User: How can a binder cover a greasy patch between helices while also satisfying an exposed strand edge and a charged rim? That is the problem posed by this site on cell division protein ZapA, from a Gemmatimonadota bacterium.

Target: MSPEARTTSVHILGQEYKIRSTEEAAFVREVALYVDEVMHRISSKMTTGTTSQIAVLAALNIAEELFRDRRDGRDADDPEVDDRMRALLERMDTLVSTAAAEESGTPTPSSR

Starting 80-residue minibinder: MSRRTRFLKIALKIVLLIPLVEFKKILGEEEEDDGNIILDIDNFNESTIKKLKKKAKKAKKKGFDFSEEGFESAFDKIKQ

Predicted structure:
Amino acid sequence: MSPEARTTSVHILGQEYKIRSTEEAAFVREVALYVDEVMHRISSKMTTGTTSQIAVLAALNIAEELFRDRRDGRDADDPEVDDRMRALLERMDTLVSTAAAEESGTPTPSSR
Amino acid sequence: MSRRTRFLKIALKIVLLIPLVEFKKILGEEEEDDGNIILDIDNFNESTIKKLKKKAKKAKKKGFDFSEEGFESAFDKIKQ
């Protein structure tokens, strides 16, 4: 029998979301607080932005942190989940890369 | 799996599901369930990604776009 899933209410960017998970509610709330902190930080640097746009940028930040941990060889027992997450993030990263398509051609100031 | 890796994987799932919920709101689909939109992180899979793509396409028809509305401004603000 699988553990029974529960629904936990959290607030992210002032919006209420209900999260269904078999994880403990306290753990889910802890994760949601971190997500909220990341998204608020990104939001504070934007003049305008939808919650979805902020979430994409938050996802890129969190994914980079996760991939850094995996590069250090800490945990590799869930490669299927990692591959699916990486593929999704690459698609969302395309949105970011499209917006920053000029970076490869930008005259990056290398003057000191 | 370390606690930090589990923490970050769940965080990533939550963040990636937020656009799905927000697109449902834009499309007026919140009554599709019993009036609640739930982020189901235990069933995060290819079906979830396909749903996100479908709703993003529909949201774009209503003038919402991942790649354009405010996105470039936000990216410039984050870039130092």

Reply: It takes fitted nonpolar side chains, backbone hydrogen bonds and complementary charges. All structures and binding effects here are inferred by computation, not observed. Replacements are always in the binder, and each variant is built on and compared with the current lead, initially the starting design.

User: What about isoleucine 18 to tyrosine, aspartate 40 to asparagine and phenylalanine 75 to leucine?

Reply: Ile18, in the binder's first helix, touches target Ile12, Tyr17, Met39 and Ala55. Asp40, on its strand, pairs with target Arg20; Phe75 has no steady partner. Predicted binding is weaker. The binder shifts, Tyr18 adds target Thr51, and Asn40 loses the salt bridge. The ring may crowd its pocket.

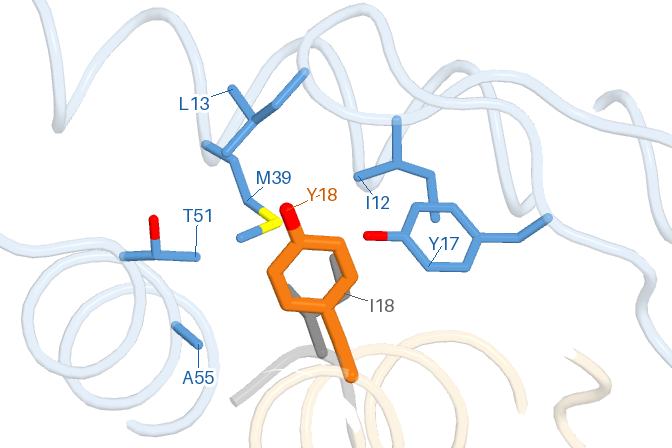
Isoleucine 18 to tyrosine near target Ile12, Tyr17 and Met39, with the old side chain gray, the new orange and target residues blue. These views use one predicted model apiece and draw its polar contacts as dashes; a bond that most other predictions lack is treated as absent in the text.

User: And arginine 4 to phenylalanine, phenylalanine 7 to tyrosine and isoleucine 38 to tyrosine?

Reply: Arg4 forms salt bridges with target Glu65 and Asp69, Phe7 lies against target Phe27, Glu30, Val31 and Tyr34, and Ile38 meets target Lys18 and Arg20. Predicted binding is about the same. Both tyrosines keep those partners, while Phe4 gains target Met85 and Leu88, perhaps offsetting the lost bridges.

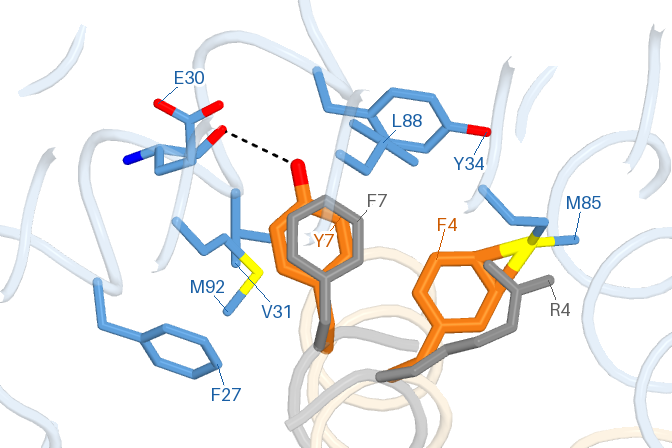
Phenylalanine 7 to tyrosine and arginine 4 to phenylalanine near target Phe27, Tyr34 and Met85, with the old binder overlaid.

User: Arginine 4 to isoleucine with aspartate 40 to threonine?

Reply: Both originals form salt bridges. Replacing them is predicted to be harmless. Ile4 still touches target Asp69, and Thr40 target Arg20, suggesting these charge pairs are dispensable.

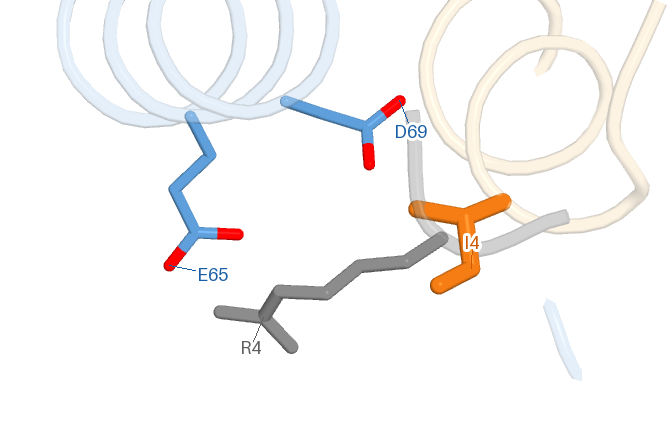
Arginine 4 to isoleucine beside target Glu65 and Asp69.

User: Arginine 4 to lysine, phenylalanine 44 to valine and lysine 77 to alanine?

Reply: Arg4 meets the acidic rim, loop residue Phe44 touches target Leu88, and Lys77, in the third helix, lacks a steady partner. Predicted binding holds level. Val44 loses contact while Ala77 reaches target Ala63 and Phe67, possibly an even trade.

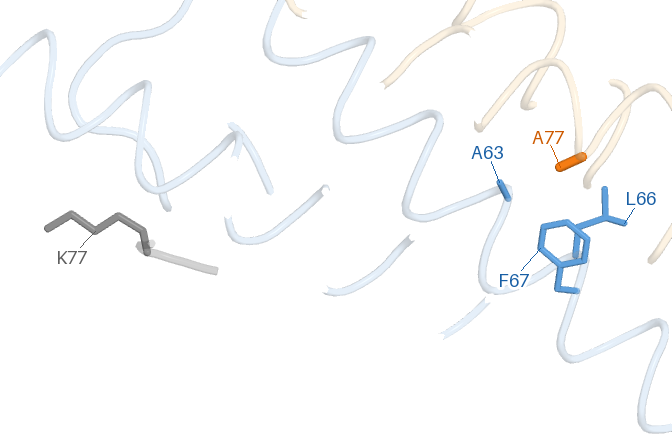
Lysine 77 to alanine near target Ala63, Leu66 and Phe67, with the old binder overlaid.

User: What of isoleucine 18 to threonine, aspartate 42 to glycine and phenylalanine 66 to leucine?

Reply: Ile18 fills its pocket, Asp42 hydrogen-bonds to target Thr22, and loop residue Phe66 touches target Val56. The variant is predicted to diminish binding. Thr18 retains only target Tyr17, and the other two lose those partners; any of these losses could matter.

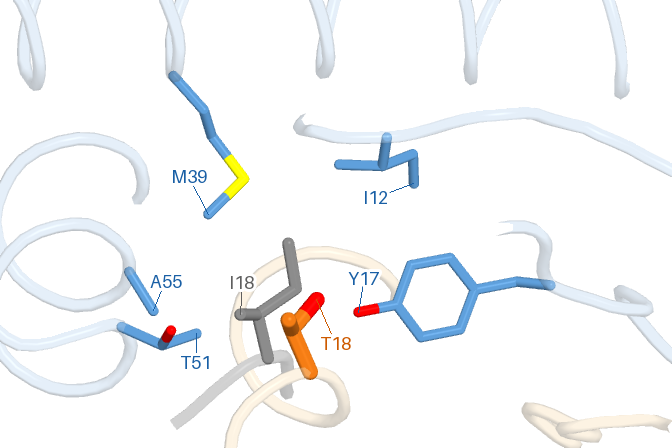
Isoleucine 18 to threonine near target Ile12, Tyr17 and Met39.

User: Arginine 4 to histidine, isoleucine 41 to asparagine and glycine 70 to asparagine?

Reply: Arg4 has its salt bridges, and Gly70 grazes target Thr48. Ile41 touches target Ile19 and Ser21 and pairs backbones with target Arg20. Predicted binding weakens. Asn41 disengages and the strand slips, bringing binder Ile37 opposite target Arg20. A nonpolar residue 41 probably helps align it.

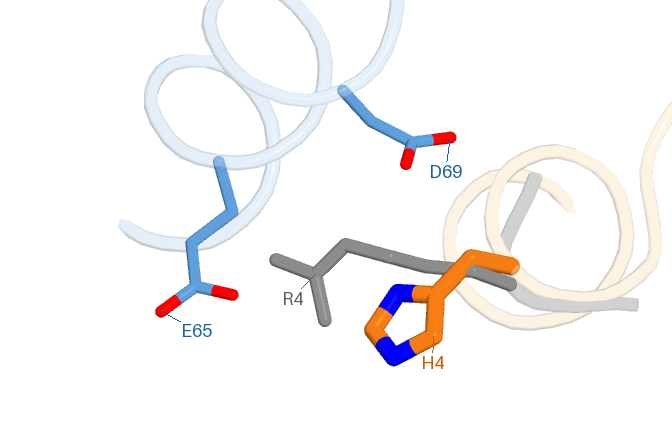
Arginine 4 to histidine beside target Glu65 and Asp69.

User: Phenylalanine 66 to tyrosine, glutamate 69 to lysine and isoleucine 78 to leucine?

Reply: Only Phe66 has a steady partner, target Val56. These replacements are predicted to be harmless. Tyr66 merely brushes target Gln53 and Leu95, so this region seems peripheral in this pose.

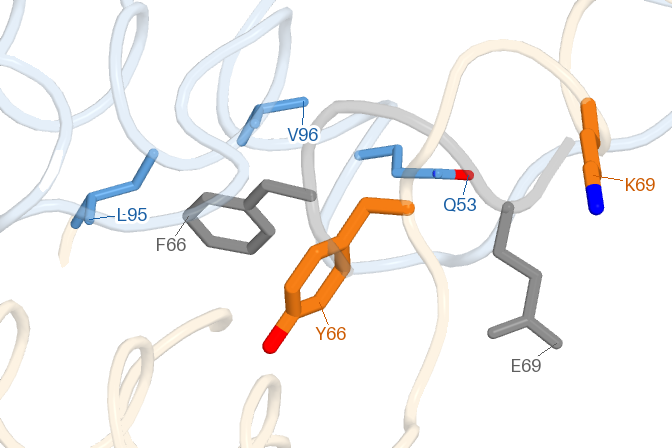
Phenylalanine 66 to tyrosine and glutamate 69 to lysine near target Gln53 and Leu95, with the old binder overlaid.

User: And phenylalanine 23 to leucine, phenylalanine 64 to histidine and phenylalanine 75 to tyrosine?

Reply: Phe23 grazes target Ser52, Phe64 rests on target Thr50 and Ser52, and Phe75 is unengaged. Predicted binding is essentially unchanged. The first two positions lose contact, while Tyr75 finds target Leu57 and Val96, perhaps compensating.

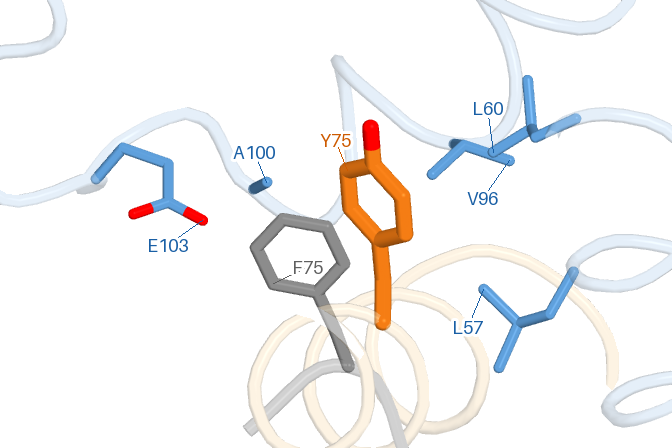
Phenylalanine 75 to tyrosine near target Leu57 and Val96.

User: Leucine 12 to methionine, lysine 13 to glutamate and phenylalanine 75 to asparagine?

Reply: Leu12 sits against target Ala59, Ile62, Ala63 and Met85, Lys13 shares that methionine, and Phe75 has no partner. This set is predicted to weaken binding. Met12 gains target Leu89 but leaves Ala59 and Ile62, and Glu13 detaches. Leucine's branched shape may fit better.

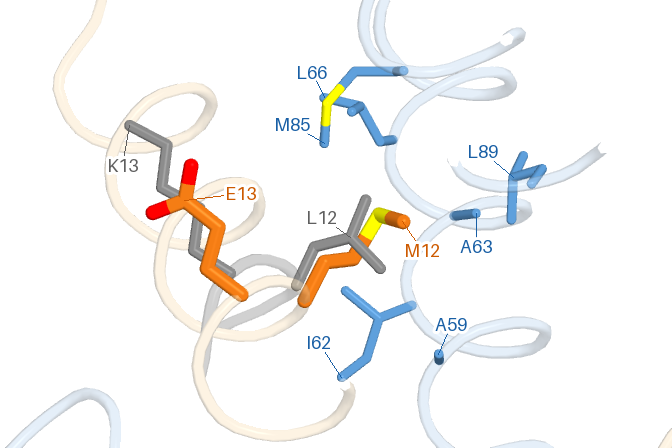
Leucine 12 to methionine and lysine 13 to glutamate near target Ala59, Ile62 and Met85.

User: Lysine 9 to tyrosine with isoleucine 18 to tryptophan?

Reply: Lys9 touches target Leu66 and Met85 and pairs with target Asp82; Ile18 occupies its pocket. The combination is predicted to be harmful. Tyr9 loses the salt bridge, and Trp18 trades target Ala55 for Leu13. Both larger and smaller residues at 18 accompany setbacks, suggesting a size preference, though none appears alone.

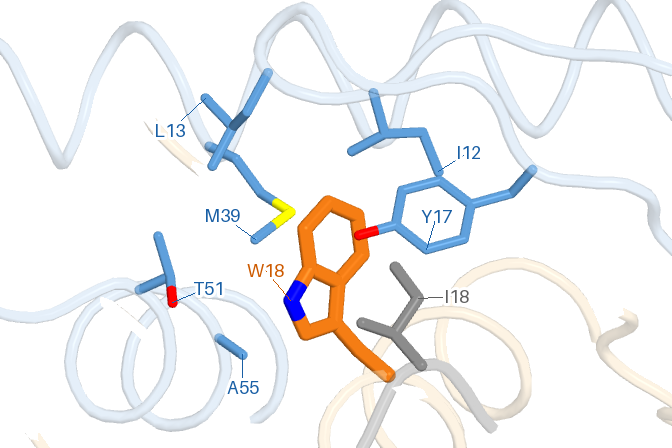
Isoleucine 18 to tryptophan near target Leu13, Tyr17 and Met39.

User: Serine 67 to aspartate, glutamate 69 to aspartate and glutamine 80 to asparagine?

Reply: Ser67 skims target Leu95; the others lack steady contacts. Predicted binding stays similar, plausibly because the new residues also hardly engage the target.

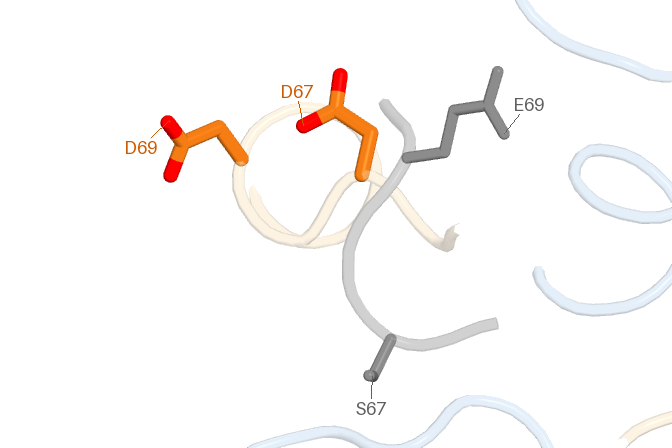
Serine 67 to aspartate and glutamate 69 to aspartate, with the old binder overlaid and no target residue close enough to draw.

User: What about valine 15 to proline, proline 19 to isoleucine and isoleucine 41 to valine?

Reply: Val15 touches target Val35, Ala55, Ala58 and Ala59, Pro19 meets target Ser52 and Ala55, and Ile41 holds the strand edge. Predicted binding is stronger, making this the current lead. Pro15 keeps target Ala55 and Ala59, Ile19 reaches target Val56, and Val41 preserves its position's contacts. Binder Ala11 and Ile14 gain target Tyr34 and Val35, respectively. Moving the proline a turn earlier may seat the helix better.

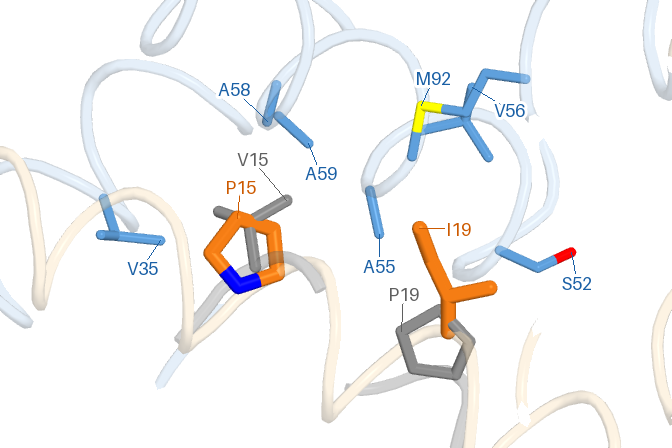
Valine 15 to proline and proline 19 to isoleucine near target Ala55, Val56 and Ala59.

User: Glutamate 46 to arginine with lysine 77 to alanine?

Reply: Glu46, in the second helix, brushes target Arg84, and Lys77 target Lys45. The pair is predicted to boost binding and is carried forward. Arg46 has no steady partner and Ala77 only grazes target Leu66. With packing both gained and lost elsewhere, the contacts offer no clear explanation.

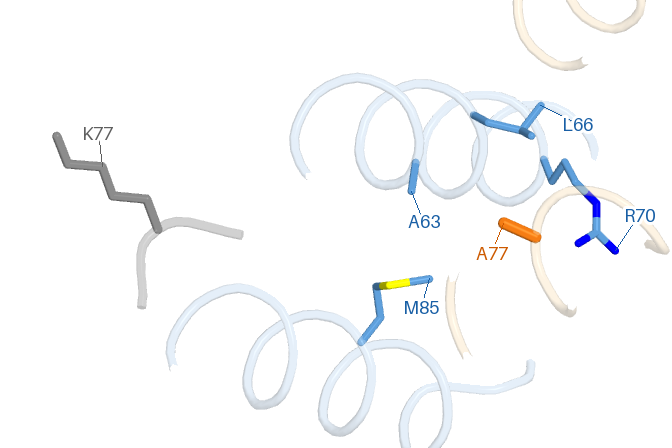
Lysine 77 to alanine near target Ala63 and Leu66, with the old binder overlaid.

User: Phenylalanine 7 to tyrosine, leucine 12 to asparagine and serine 73 to aspartate?

Reply: Phe7 lies by target Phe27 and Tyr34, Leu12 covers target Ala59, Ile62 and Ala63, and Ser73 touches target Met85. Predicted binding is weaker. Asp73 gains a salt bridge to target Arg84, but Asn12 leaves target Ala59 and sets an amide against nonpolar surface. That is the likelier cost, since Tyr7 is tolerated in an earlier variant.

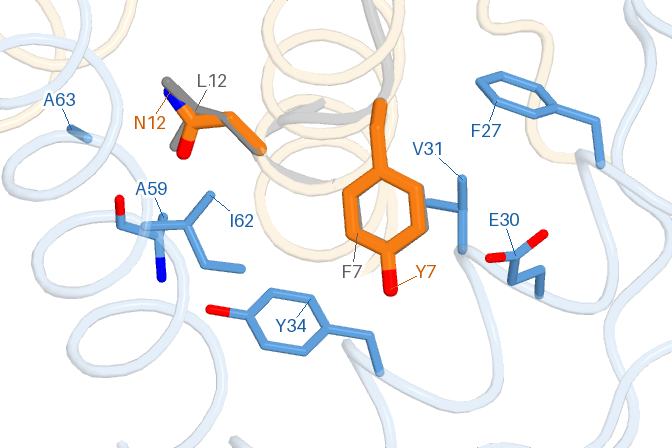
Phenylalanine 7 to tyrosine and leucine 12 to asparagine near target Phe27, Tyr34 and Ile62.

User: Leucine 39 to tryptophan, serine 67 to methionine and glycine 70 to tryptophan?

Reply: Leu39 touches target Tyr17 and Ile19 and pairs backbones with target Lys18 and Arg20; Ser67 and Gly70 skim target Leu88. The variant is predicted to diminish binding. Trp39 keeps its partners and the other two gain packing, but binder Arg6, Ala11 and Leu12 lose contacts. Added bulk may unseat the first helix.

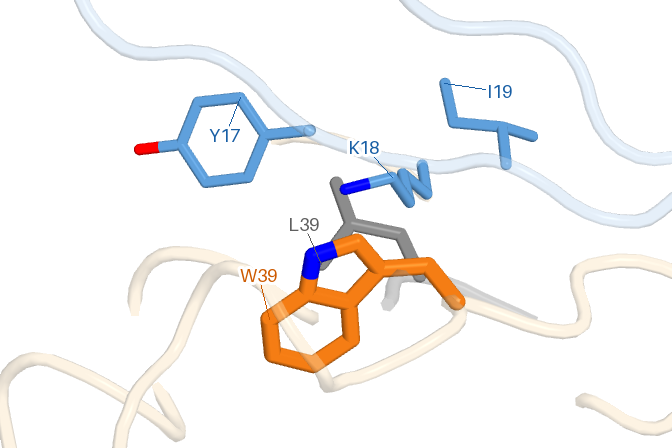
Leucine 39 to tryptophan beside target Tyr17, Lys18 and Ile19.

User: And arginine 6 to glutamate, leucine 39 to aspartate and aspartate 76 to glutamine?

Reply: Arg6 pairs with target Glu23 and touches target Phe27, Leu39 anchors the strand, and Asp76 is unengaged. These replacements are predicted to be harmful. Glu6 detaches, and Asp39 loses the backbone pairing. Charge repulsion at 6 and lost nonpolar packing at 39 are both plausible causes.

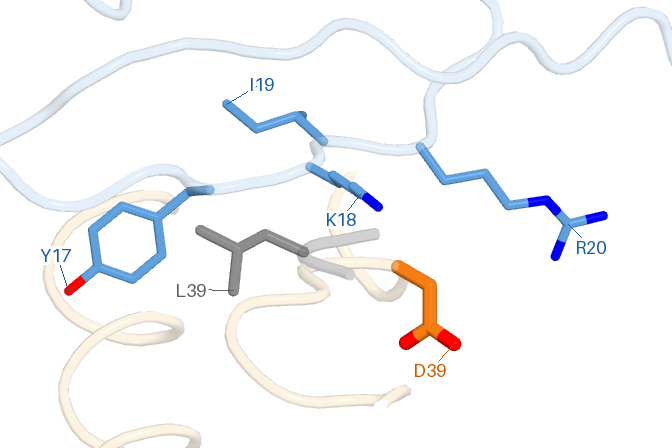
Leucine 39 to aspartate beside target Tyr17, Ile19 and Arg20.

User: Phenylalanine 7 to tyrosine, phenylalanine 66 to leucine and glutamate 69 to asparagine?

Reply: Phe7 occupies its aromatic patch, Phe66 touches target Ser52 and Val56, and Glu69 meets target Leu88. Predicted binding changes little. Tyr7 keeps its neighbours while Leu66 and Asn69 let go, suggesting the lost contacts contribute little.

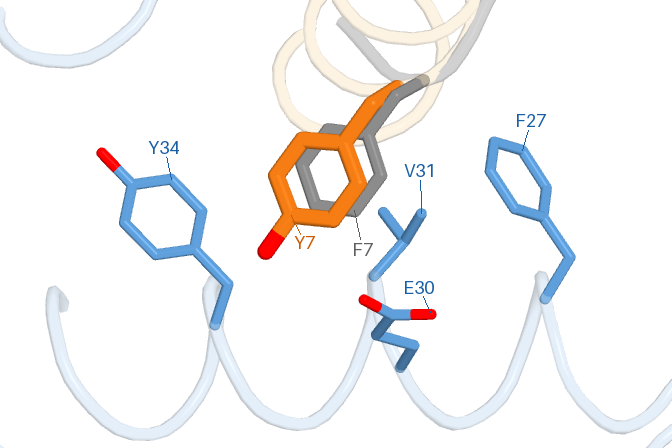
Phenylalanine 7 to tyrosine among target Phe27, Glu30, Val31 and Tyr34.

User: Aspartate 65 to asparagine, phenylalanine 66 to tyrosine and glycine 70 to valine?

Reply: Asp65 grazes target Leu95, Phe66 rests on target Ser52 and Val56, and Gly70 skims target Leu88. This variant is predicted to strengthen binding and becomes the current lead. Asn65 hydrogen-bonds to target Glu102, Tyr66 contacts target Gln53, Val56 and Leu95, and Val70 reaches target Leu60. Together they probably broaden the interface.

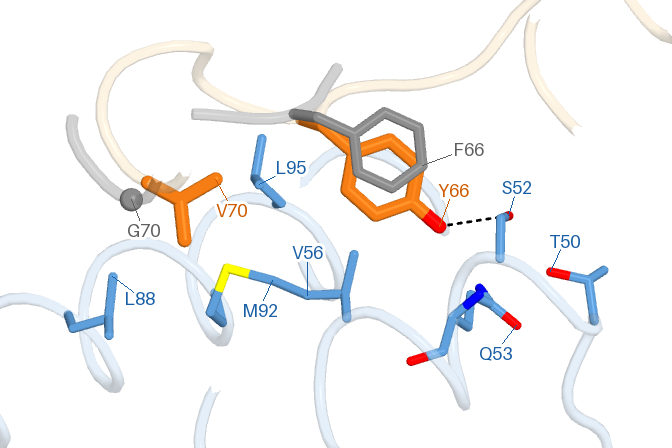
Phenylalanine 66 to tyrosine and glycine 70 to valine near target Gln53, Val56 and Leu95.

User: Leucine 8 to aspartate, isoleucine 19 to glutamine and aspartate 40 to proline?

Reply: Leu8 touches target Glu65 and Leu66, Ile19 covers target Ala55 and Val56, and Asp40 pairs with target Arg20. Predicted binding is far weaker. The binder shifts, Asp8 and Gln19 disengage, and Pro40 scarcely reaches target Arg20. Lost nonpolar packing, repulsion from target Glu65 and a distorted strand may all contribute.

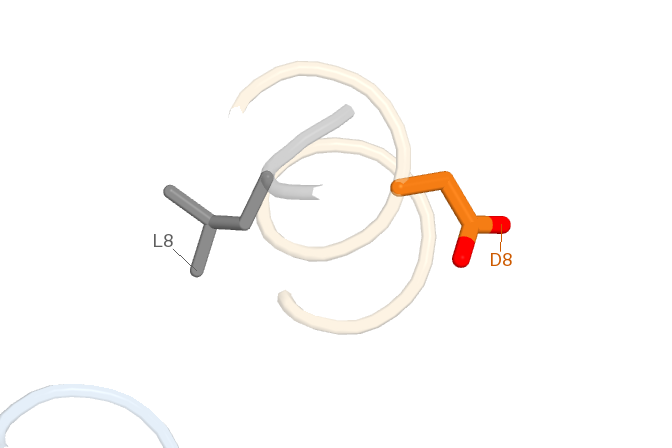
Leucine 8 to aspartate, with the old binder overlaid and no target residue close enough to draw.

User: Which design comes out best?

Reply: The current lead, carrying Pro15, Ile19, Val41, Arg46, Asn65, Tyr66, Val70 and Ala77. Its predicted binding is far stronger than the starting design's, and its interface is modelled with confidence.

Its sequence: MSRRTRFLKIALKIPLLIILVEFKKILGEEEEDDGNIILDVDNFNRSTIKKLKKKAKKAKKKGFNYSEEVFESAFDAIKQ

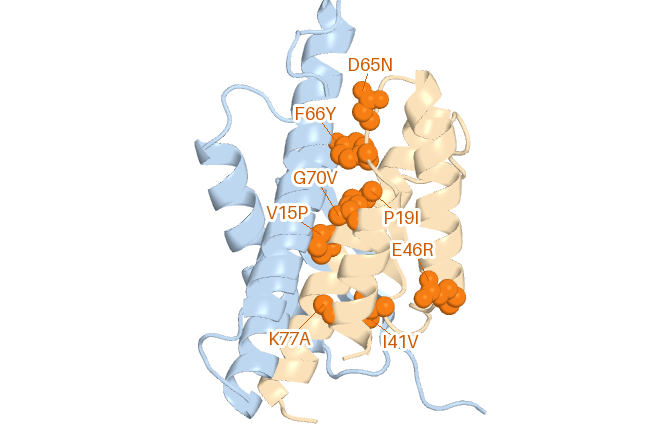
The final complex, with the target pale blue, the binder pale orange and side chains that differ from the start as orange spheres.

User: So what does this target want from a binder?

Reply: The predictions favor a nonpolar helix face: an aromatic residue at binder position 7, leucines at 8 and 12, isoleucine at 18, and Pro15 together with Ile19. They also favor a strand paired with target Lys18 and Arg20, supported by moderately sized aliphatic residues at binder 39 and 41. Binder Asn65, Tyr66, Val70 and Ala77 extend the footprint. At the rim, binder Arg6 suits target Glu23, whereas the salt bridges from binder 4 and 40 appear optional.

Because replacements come in groups, these preferences are inferences. The predictions argue against polar residues at the nonpolar anchors, large rings at binder 18 or 39, and acidic side chains facing target Glu23 or Glu65.